# An antibody Fv against a helical face of a RelE/ParE family toxin

The site on this target, a bacterial type II toxin-antitoxin system RelE/ParE family toxin, posed a problem of mixed chemistry. Its helices and loops placed nonpolar side chains among acidic and basic ones, so a binder had to cover the former without stranding charges away from water. Every structure and binding outcome described here was computationally predicted rather than measured.

Target sequence: MLTCAMSHEIEYFHPRILKDIEAWPESIKIDYARLIELLMDYGPDLRMPHSKAMGNGLFEIRPKGKAGIGRAFFCFMQGKRIVILHAFIKKTQSTPKKELLIARKRMKEITHG

Starting Fv: VH: QVQLQESGPGLVKPSETLSLTCTVSGFIKSYDFLHWVRQAPGKGLEWLGVIIYSGAKLYNTPFTSRLTISVDTSKNQFSLKLSSVTAADTAVYYCARVAPGEDYHWGQGTLVTVSS VL: EIVLTQSPDFQSVTPKEKVTITCRASQSGDIFVHWYQQKPDQSPKLLIKHTSTLQSGIPSRFSGSGSGTDFTLTINSLEAEDAATYYCQQRSGDTFTFGQGTKLEIK

Structure prediction before any mutation:
Amino acid sequence: MLTCAMSHEIEYFHPRILKDIEAWPESIKIDYARLIELLMDYGPDLRMPHSKAMGNGLFEIRPKGKAGIGRAFFCFMQGKRIVILHAFIKKTQSTPKKELLIARKRMKEITHG
Amino acid sequence: QVQLQESGPGLVKPSETLSLTCTVSGFIKSYDFLHWVRQAPGKGLEWLGVIIYSGAKLYNTPFTSRLTISVDTSKNQFSLKLSSVTAADTAVYYCARVAPGEDYHWGQGTLVTVSS
Amino acid sequence: EIVLTQSPDFQSVTPKEKVTITCRASQSGDIFVHWYQQKPDQSPKLLIKHTSTLQSGIPSRFSGSGSGTDFTLTINSLEAEDAATYYCQQRSGDTFTFGQGTKLEIK
Repeated sequence: MLTCAMSHEIEYFHPRILKDIEAWPESIKIDYARLIELLMDYGPDLRMPHSKAMGNGLFEIRPKGKAGIGRAFFCFMQGKRIVILHAFIKKTQSTPKKELLIARKRMKEITHG
Repeated sequence: QVQLQESGPGLVKPSETLSLTCTVSGFIKSYDFLHWVRQAPGKGLEWLGVIIYSGAKLYNTPFTSRLTISVDTSKNQFSLKLSSVTAADTAVYYCARVAPGEDYHWGQGTLVTVSS
Repeated sequence: EIVLTQSPDFQSVTPKEKVTITCRASQSGDIFVHWYQQKPDQSPKLLIKHTSTLQSGIPSRFSGSGSGTDFTLTINSLEAEDAATYYCQQRSGDTFTFGQGTKLEIK
């Protein structure tokens, strides 16, 4: 049984990421907010189908709506912090390699200093 | 600690627009889900729609042509307008708020009767 | 559209017994359910969030479980105060719908 005693906090690698998400179609933004709620409540305990491990500490959520599928990459940091590293809209199930590389580079910048 | 209160007319004539406001005693935050739900006398709960801080919203499919939900964060209020009402829209209307890491909070409900 | 069907619609139950209420979704997917309790002339009260997370102030005799299309609310050792109508609600991407409700009465 999962118990939410204290939620995690959401941070963005850059404010532009949040601004981009706020421009997403309405149905996708609502699902993003739902997935963020789950992340904040459960943190690292959130599993498939809600969160996907991408290896080496990188994770993905895929907010879905009638207008398509969003992708947001994130990692966990000390102090119950979740950092959203990169986000975009894609109509396919596969993750383009270039988007994954952006997220991994940003993760290295905040985990290695 | 967060309290919600529905307000609006209790009686609406057929074909007119039902209009309700929910006032949140705290302030509306970025990841809050702000719901409208109704319950006809002796019936179950029926979800009408949801809105979030940014104004993004979803409506239950039967209501997409008649329902408008809006939010005014400066007043800590969100509202419902349901046009072209009939007797079938007679119900107790609830507003509800859920936030990450917090419990769900419901208003006490307000009965709206549609009668000529 | 995801339809939630609860079972049973109604149940008369003896105090101290274990009660199980089921909620079945018409299709699978990324589904969590919430469970609510509603007493006459009261607002619904959230019992279980995200299928299994017990809410603050809710007695530990309540629990939730399930995955895929099948979800359950369990009341272990029913109390007289648990007589109420119970609703499941699904939270999926673009819908937030309720089951039809299950009314529990005390024998």

Numbering is sequential along each chain. Each mutant was made from and compared with the reference, the best design so far, and replacements were carried forward only where stated.

## Heavy-chain CDR-H2 and the light-chain loops

The first mutant combined heavy-chain A56P with light-chain D30V. Ala56 had rested against target Lys29 and Ile30, while Asp30 had touched target Pro49 and formed a salt bridge with Lys64. The pair was predicted to weaken binding greatly. No reliable pose emerged. Proline may have distorted its loop, but the two effects could not be separated.

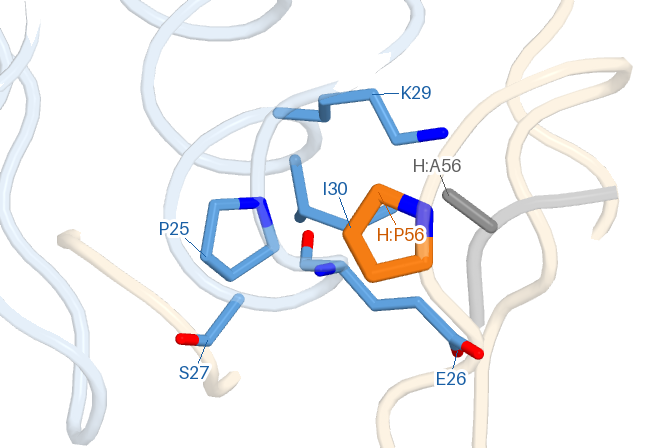
Heavy-chain A56P is overlaid on the earlier pose near target Glu26, Lys29 and Ile30, with the old side chain gray, the new one orange and target residues blue. Dashes in these pictures mark polar contacts in a single prediction; the text goes by what most predictions agree on, which may be fewer bonds.

Heavy-chain L58F replaced a leucine that lay against target Ile30. Given this replacement, predicted binding dropped sharply. The complex could not be modelled with confidence, possibly because a rigid ring did not fit where leucine had.

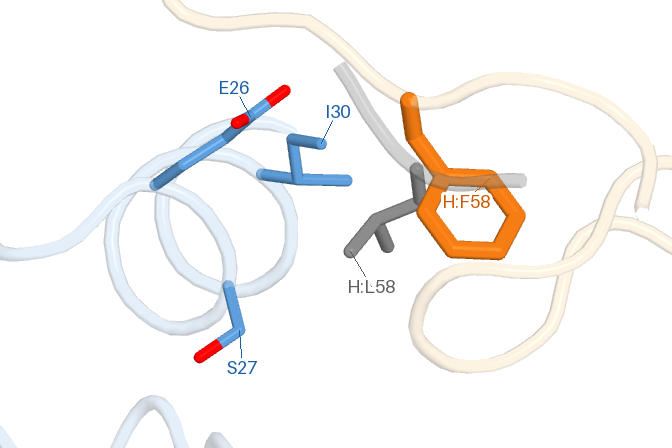
Heavy-chain L58F is shown with target Glu26, Ser27 and Ile30.

Light-chain S52I and D94V replaced a serine that grazed target Leu2 and an aspartate that contacted target Lys66. Computed binding stayed about level. Ile52 found no stable partner, and Val94 only brushed target Lys64 and Gly65. Both positions appeared peripheral, although the contacts did not explain why losses elsewhere, at target Glu26, Ile30 and Glu37, were tolerated.

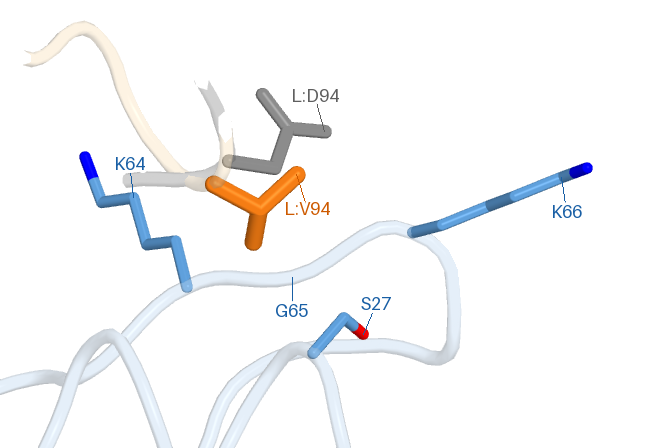
Light-chain D94V is shown with target Lys64, Gly65 and Lys66.

Light-chain D30F and H50I altered the aspartate beside target Pro49 and Lys64 and a histidine seated against target Glu37, Leu38 and Tyr42. Relative to the reference, predicted binding deteriorated severely. No dependable pose was obtained. Isoleucine may have suited the histidine's partly polar surroundings poorly, but neither replacement was tested alone.

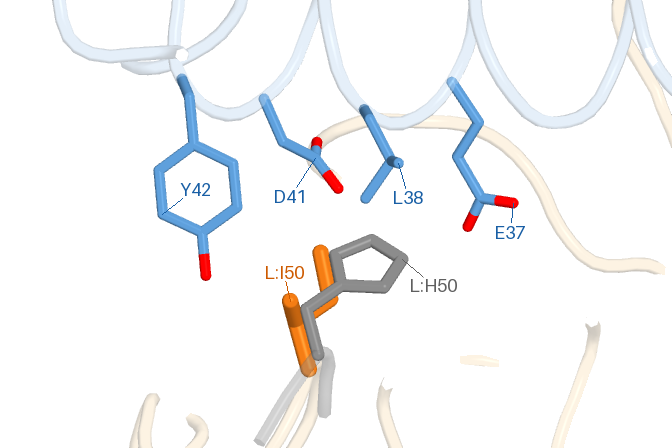
Light-chain H50I is shown with target Glu37, Leu38, Asp41 and Tyr42.

## CDR-H1 and CDR-L3

Heavy-chain Y31M replaced a tyrosine that hydrogen-bonded to target Tyr12 and covered Ala33 and Ile36. Under this replacement, modelled binding was essentially unaffected. Methionine met target Tyr32 instead. Backbone hydrogen bonds to target Glu26 and Asp41 disappeared, but gains elsewhere, including a hydrogen bond from heavy-chain Ser30 to target Glu22, may have compensated.

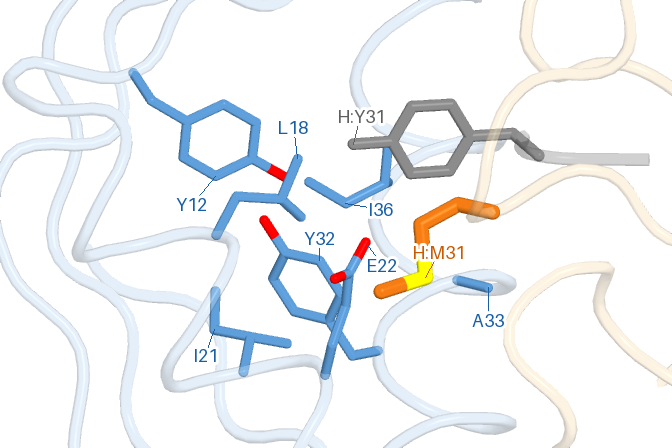
Heavy-chain Y31M is shown with target Tyr12, Tyr32, Ala33 and Ile36.

Light-chain R91N replaced an arginine that formed a salt bridge with target Glu37. It had no appreciable effect on predicted binding. Asn91 lay against target Arg34, and two other light-chain salt bridges lapsed. The arginine's attraction to target Glu37 may have been offset by its proximity to the like-charged Arg34.

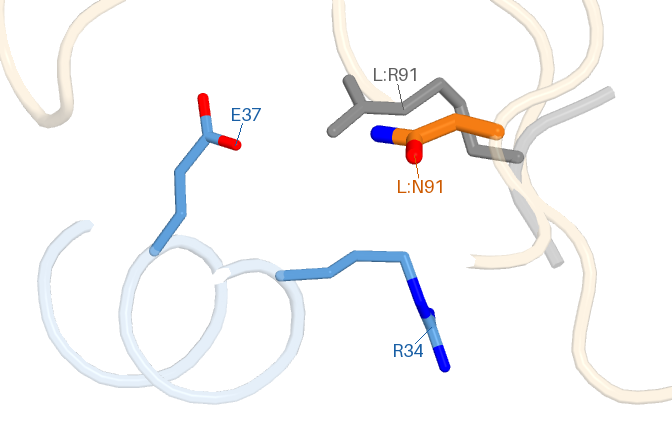
Light-chain R91N is shown with target Arg34 and Glu37.

Light-chain R91V and G93S changed the same arginine and a glycine in marginal contact with target Ile30, Asp31, Arg34 and Lys64. Predicted binding rose, and this mutant became the reference. Val91 settled against target Arg34 and Ser93 against target Asp31 and Lys64, while light-chain contacts with target Lys66 and Ile30 were lost. Valine plausibly suited the aliphatic stem of Arg34 and serine its polar neighbours, but neither could be credited alone.

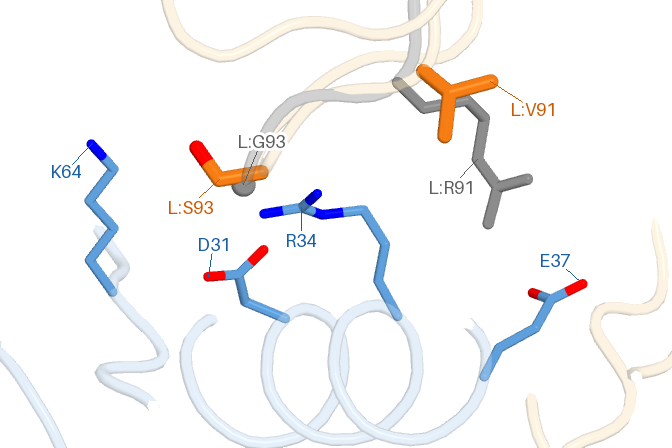
Light-chain R91V and G93S are shown with target Asp31, Arg34, Glu37 and Lys64.

Heavy-chain S30R replaced a serine with no persistent target contact. Computed binding went up, and the replacement was carried forward. Arg30 reached target Leu18 and formed a salt bridge with Glu22. Its length probably spanned a gap, offering methylene groups to the leucine and a positive charge to the carboxylate.

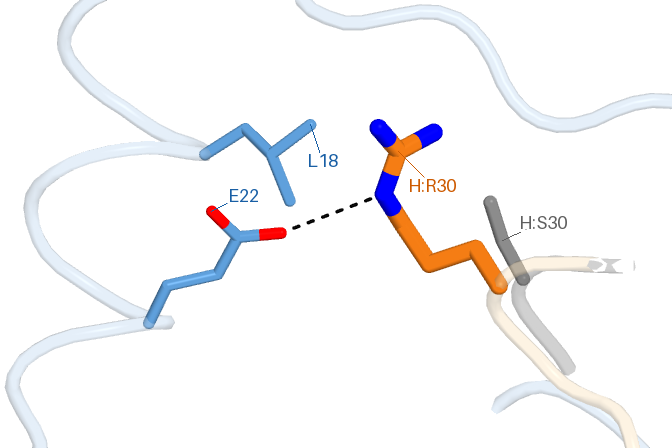
Heavy-chain S30R is shown with target Leu18 and Glu22.

## The target helix from Ile30 to Tyr42

Light-chain H50K and V91D replaced the histidine against target Glu37, Leu38 and Tyr42 and the valine against target Arg34. Relative to the reference, predicted binding deteriorated. Asp91 formed a salt bridge with target Arg34, but Lys50 retained only Leu38 and Tyr42. The light chain also lost the Lys49 bridge to target Glu37, the Ser92 backbone hydrogen bond to target Arg34 and the Ser93 contact with target Asp31. One new ion pair apparently did not repay these losses and the partial burial of two charges.

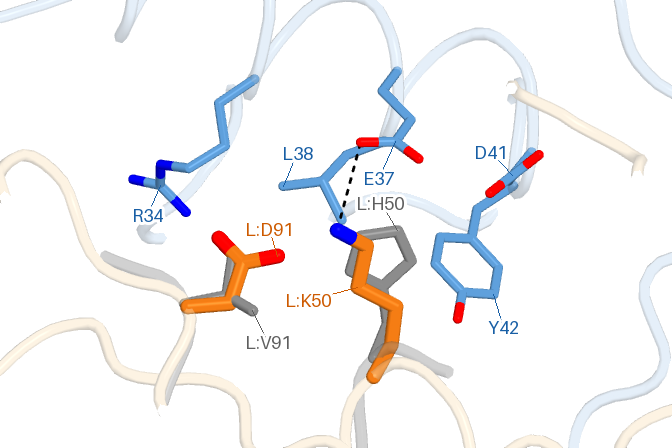
Light-chain H50K and V91D are shown with target Arg34, Glu37, Leu38 and Tyr42.

Heavy-chain Y104K replaced a CDR-H3 tyrosine that had no consistent target contact in this reference. Under Y104K, expected binding was about the same. Lysine likewise found no partner, suggesting that a positive charge merely near target Glu37 added little.

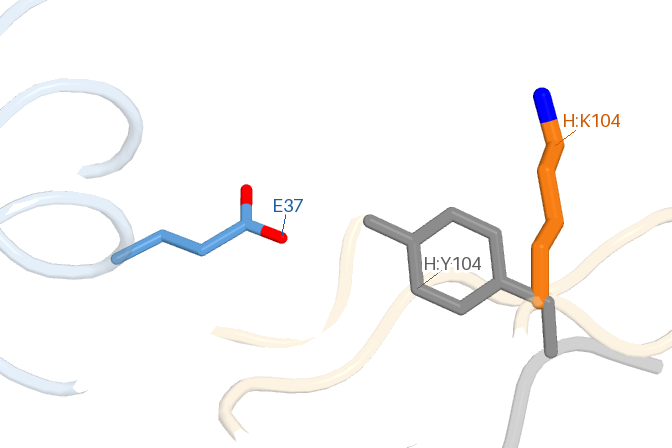
Heavy-chain Y104K is shown with target Glu37.

Heavy-chain I52F and light-chain V91W changed residues lying against target Ile30 and Arg34, respectively. Together they were predicted to weaken binding greatly. Phe52 met target Ala33, and Trp91 met target Ile30 and Arg34. Light-chain contacts appeared at target Met1 and Asp41, but heavy-chain Tyr31, Ala56 and Lys57 lost interactions with target Ala33, Ile30 and Glu26, respectively. One or both rings probably pushed the helix out of its former seat.

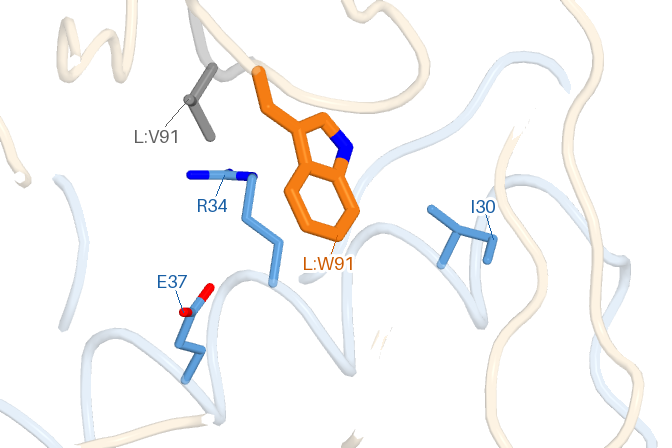
Light-chain V91W is shown with target Ile30, Arg34 and Glu37.

Heavy-chain F33L and light-chain F32L replaced two phenylalanines, the first against target Ala33 and Arg34, the second against target Leu38 and His50. Given both, predicted binding rose, and the mutant became the reference. The leucines kept those partners, while heavy-chain Val50 and Leu58 gained contact with target Ile30, and heavy-chain Ile52 with target Lys29. Smaller nonpolar side chains may have let the helix sit closer to CDR-H2, although their separate contributions were unresolved.

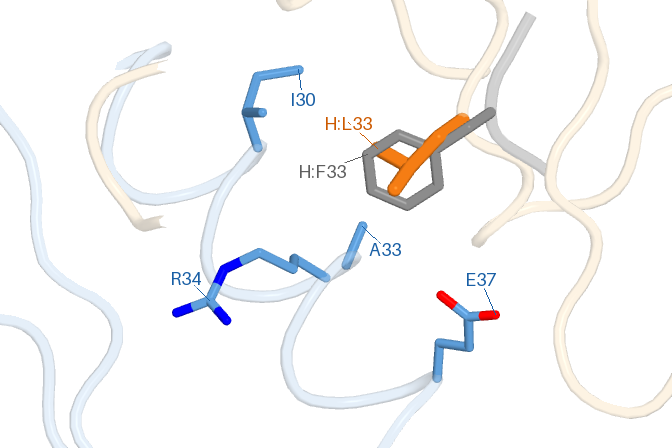
Heavy-chain F33L is shown with target Ile30, Ala33, Arg34 and Glu37.

Light-chain K49W replaced a framework lysine that formed salt bridges with target Glu37 and Asp41. Modelled binding went down. Tryptophan merely leaned on target Asp41. Light-chain His50 gained a hydrogen bond to target Glu37, but heavy-chain Tyr104, which by now engaged that glutamate, lost its hold. A bulky neutral ring was presumably a poorer match than lysine for two carboxylates.

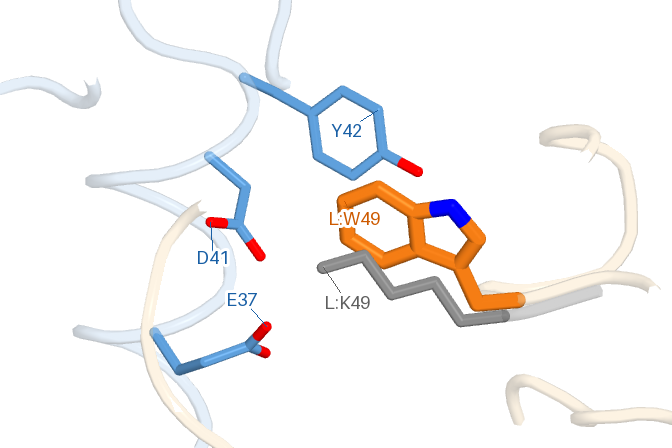
Light-chain K49W is shown with target Glu37, Asp41 and Tyr42.

## The flanks of the site

Heavy-chain Y31L replaced the tyrosine that hydrogen-bonded to target Tyr12 and now covered Tyr32, Ala33 and Ile36. Relative to the reference, predicted binding was practically unchanged. Leucine preserved the packing without the hydrogen bond, implying that the hydroxyl was dispensable.

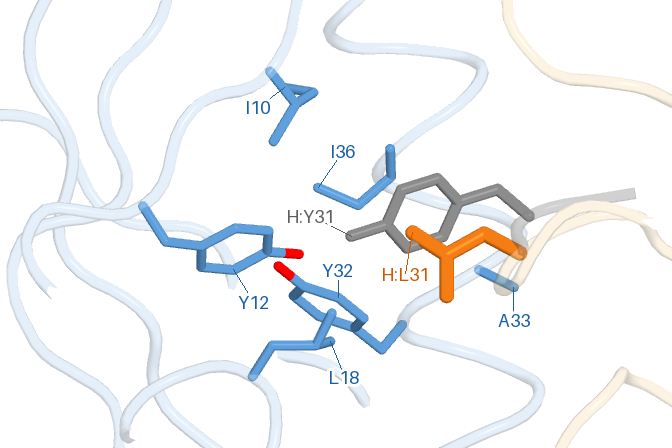
Heavy-chain Y31L is shown with target Tyr12, Tyr32, Ala33 and Ile36.

Heavy-chain K57T and G101N changed residues whose backbones hydrogen-bonded to target Glu26 and Asp41, respectively. The lysine had also formed a salt bridge with Glu26. Under the pair, computed binding was largely unaffected. Both backbone bonds survived, Thr57 added a hydrogen bond to target Glu26, and Asn101 hydrogen-bonded to target Ser7 and touched Met40. These gains may have balanced the loss of the Glu26 salt bridge and of that between light-chain Lys49 and target Glu37.

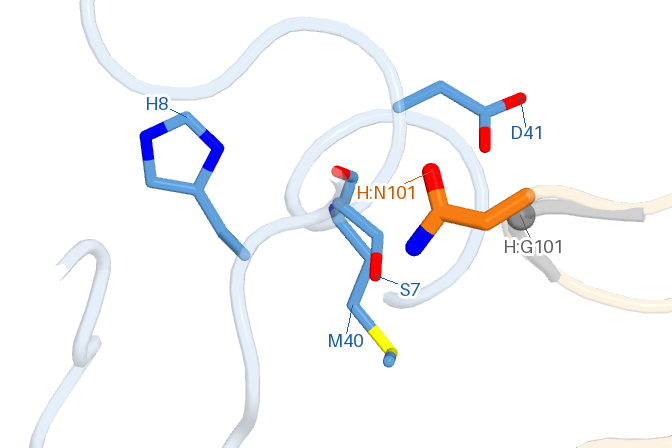
Heavy-chain G101N is shown with target Ser7, Met40 and Asp41.

Light-chain D30Y replaced the aspartate that touched target Pro49 and paired with Lys64. It had little effect on predicted binding. Tyrosine kept only the proline contact, so the salt bridge seemed to matter little. This pointed to heavy-chain A56P and light-chain H50I as the likelier causes of the earlier losses, although the reference had since changed.

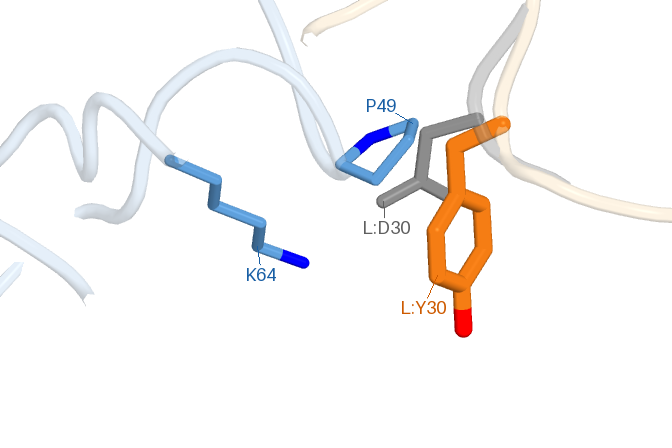
Light-chain D30Y is shown with target Pro49 and Lys64.

Heavy-chain E102A, at a glutamate without a lasting target contact, was combined with light-chain D30N, at the same aspartate beside target Pro49 and Lys64. Expected binding stayed roughly level. Ala102 remained unengaged and Asn30 still touched target Pro49, suggesting that neither negative charge was required.

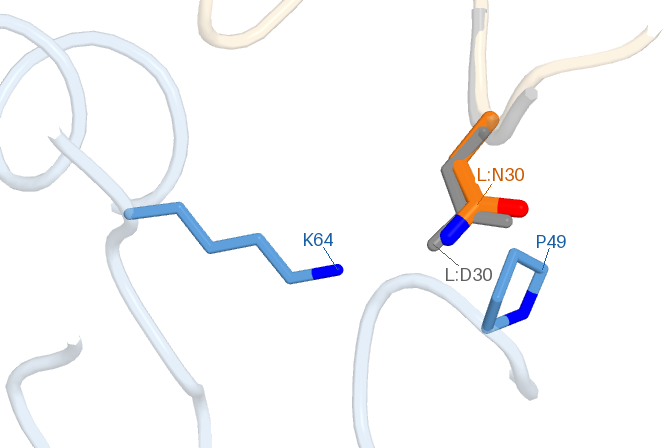
Light-chain D30N is shown with target Pro49 and Lys64.

Heavy-chain Y31F and light-chain S93K replaced the tyrosine contacting target Tyr12, Tyr32, Ala33 and Ile36 and the serine against target Asp31 and Lys64. Predicted binding held about steady. Phe31 lay against target Leu18, Tyr32 and Ala33, while Lys93 retained only target Lys64. New interactions, including a hydrogen bond from heavy-chain Ser54 to target Lys29, may have made up for those lost.

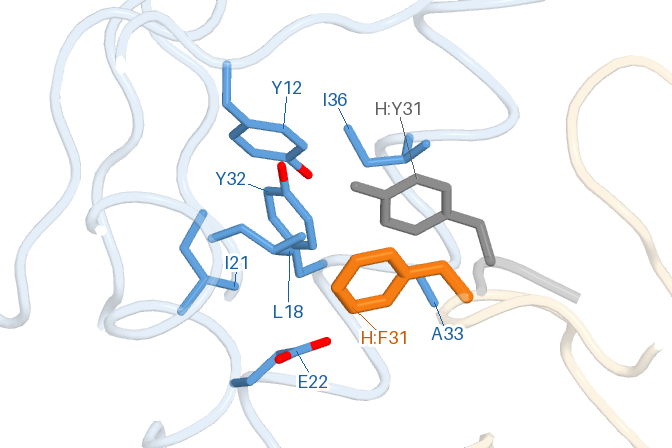
Heavy-chain Y31F is shown with target Tyr12, Leu18, Tyr32, Ala33 and Ile36.

## The whole interface

The best design of the series carried heavy-chain S30R and F33L with light-chain F32L, R91V and G93S. It was predicted to bind far better than the starting Fv, and its interface was modelled with confidence.

Final Fv: VH: QVQLQESGPGLVKPSETLSLTCTVSGFIKRYDLLHWVRQAPGKGLEWLGVIIYSGAKLYNTPFTSRLTISVDTSKNQFSLKLSSVTAADTAVYYCARVAPGEDYHWGQGTLVTVSS VL: EIVLTQSPDFQSVTPKEKVTITCRASQSGDILVHWYQQKPDQSPKLLIKHTSTLQSGIPSRFSGSGSGTDFTLTINSLEAEDAATYYCQQVSSDTFTFGQGTKLEIK

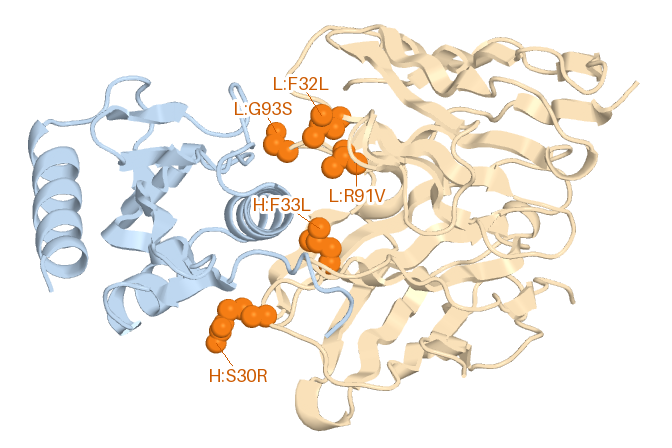
The final complex is shown with the target pale blue, the binder pale orange and the side chains that differ from the start as orange spheres.

The predictions favored compact aliphatic side chains over the middle of the target helix. Heavy-chain Val50, Ile52, Ala56 and Leu58 surrounded target Ile30, heavy-chain Leu33 and light-chain Val91 met target Arg34, and light-chain Leu32 covered target Leu38. Around this core they favored well-placed polar groups: heavy-chain Arg30 reaching target Glu22, light-chain Lys49 facing target Glu37 and Asp41, and probably light-chain His50 beside target Tyr42. Heavy-chain position 31 accepted each sizeable nonpolar residue tried, while light-chain positions 30, 93 and 94 allowed some variation.

The predictions disfavored added aromatic bulk at heavy-chain 58 and light-chain 49, and jointly at heavy-chain 52 and light-chain 91. On the weaker evidence of paired replacements, they also argued against proline at heavy-chain 56, isoleucine or lysine at light-chain 50, and aspartate at light-chain 91. Overall, they favored a close, uncrowded nonpolar fit, with charges placed where they could reach a partner without disturbing it.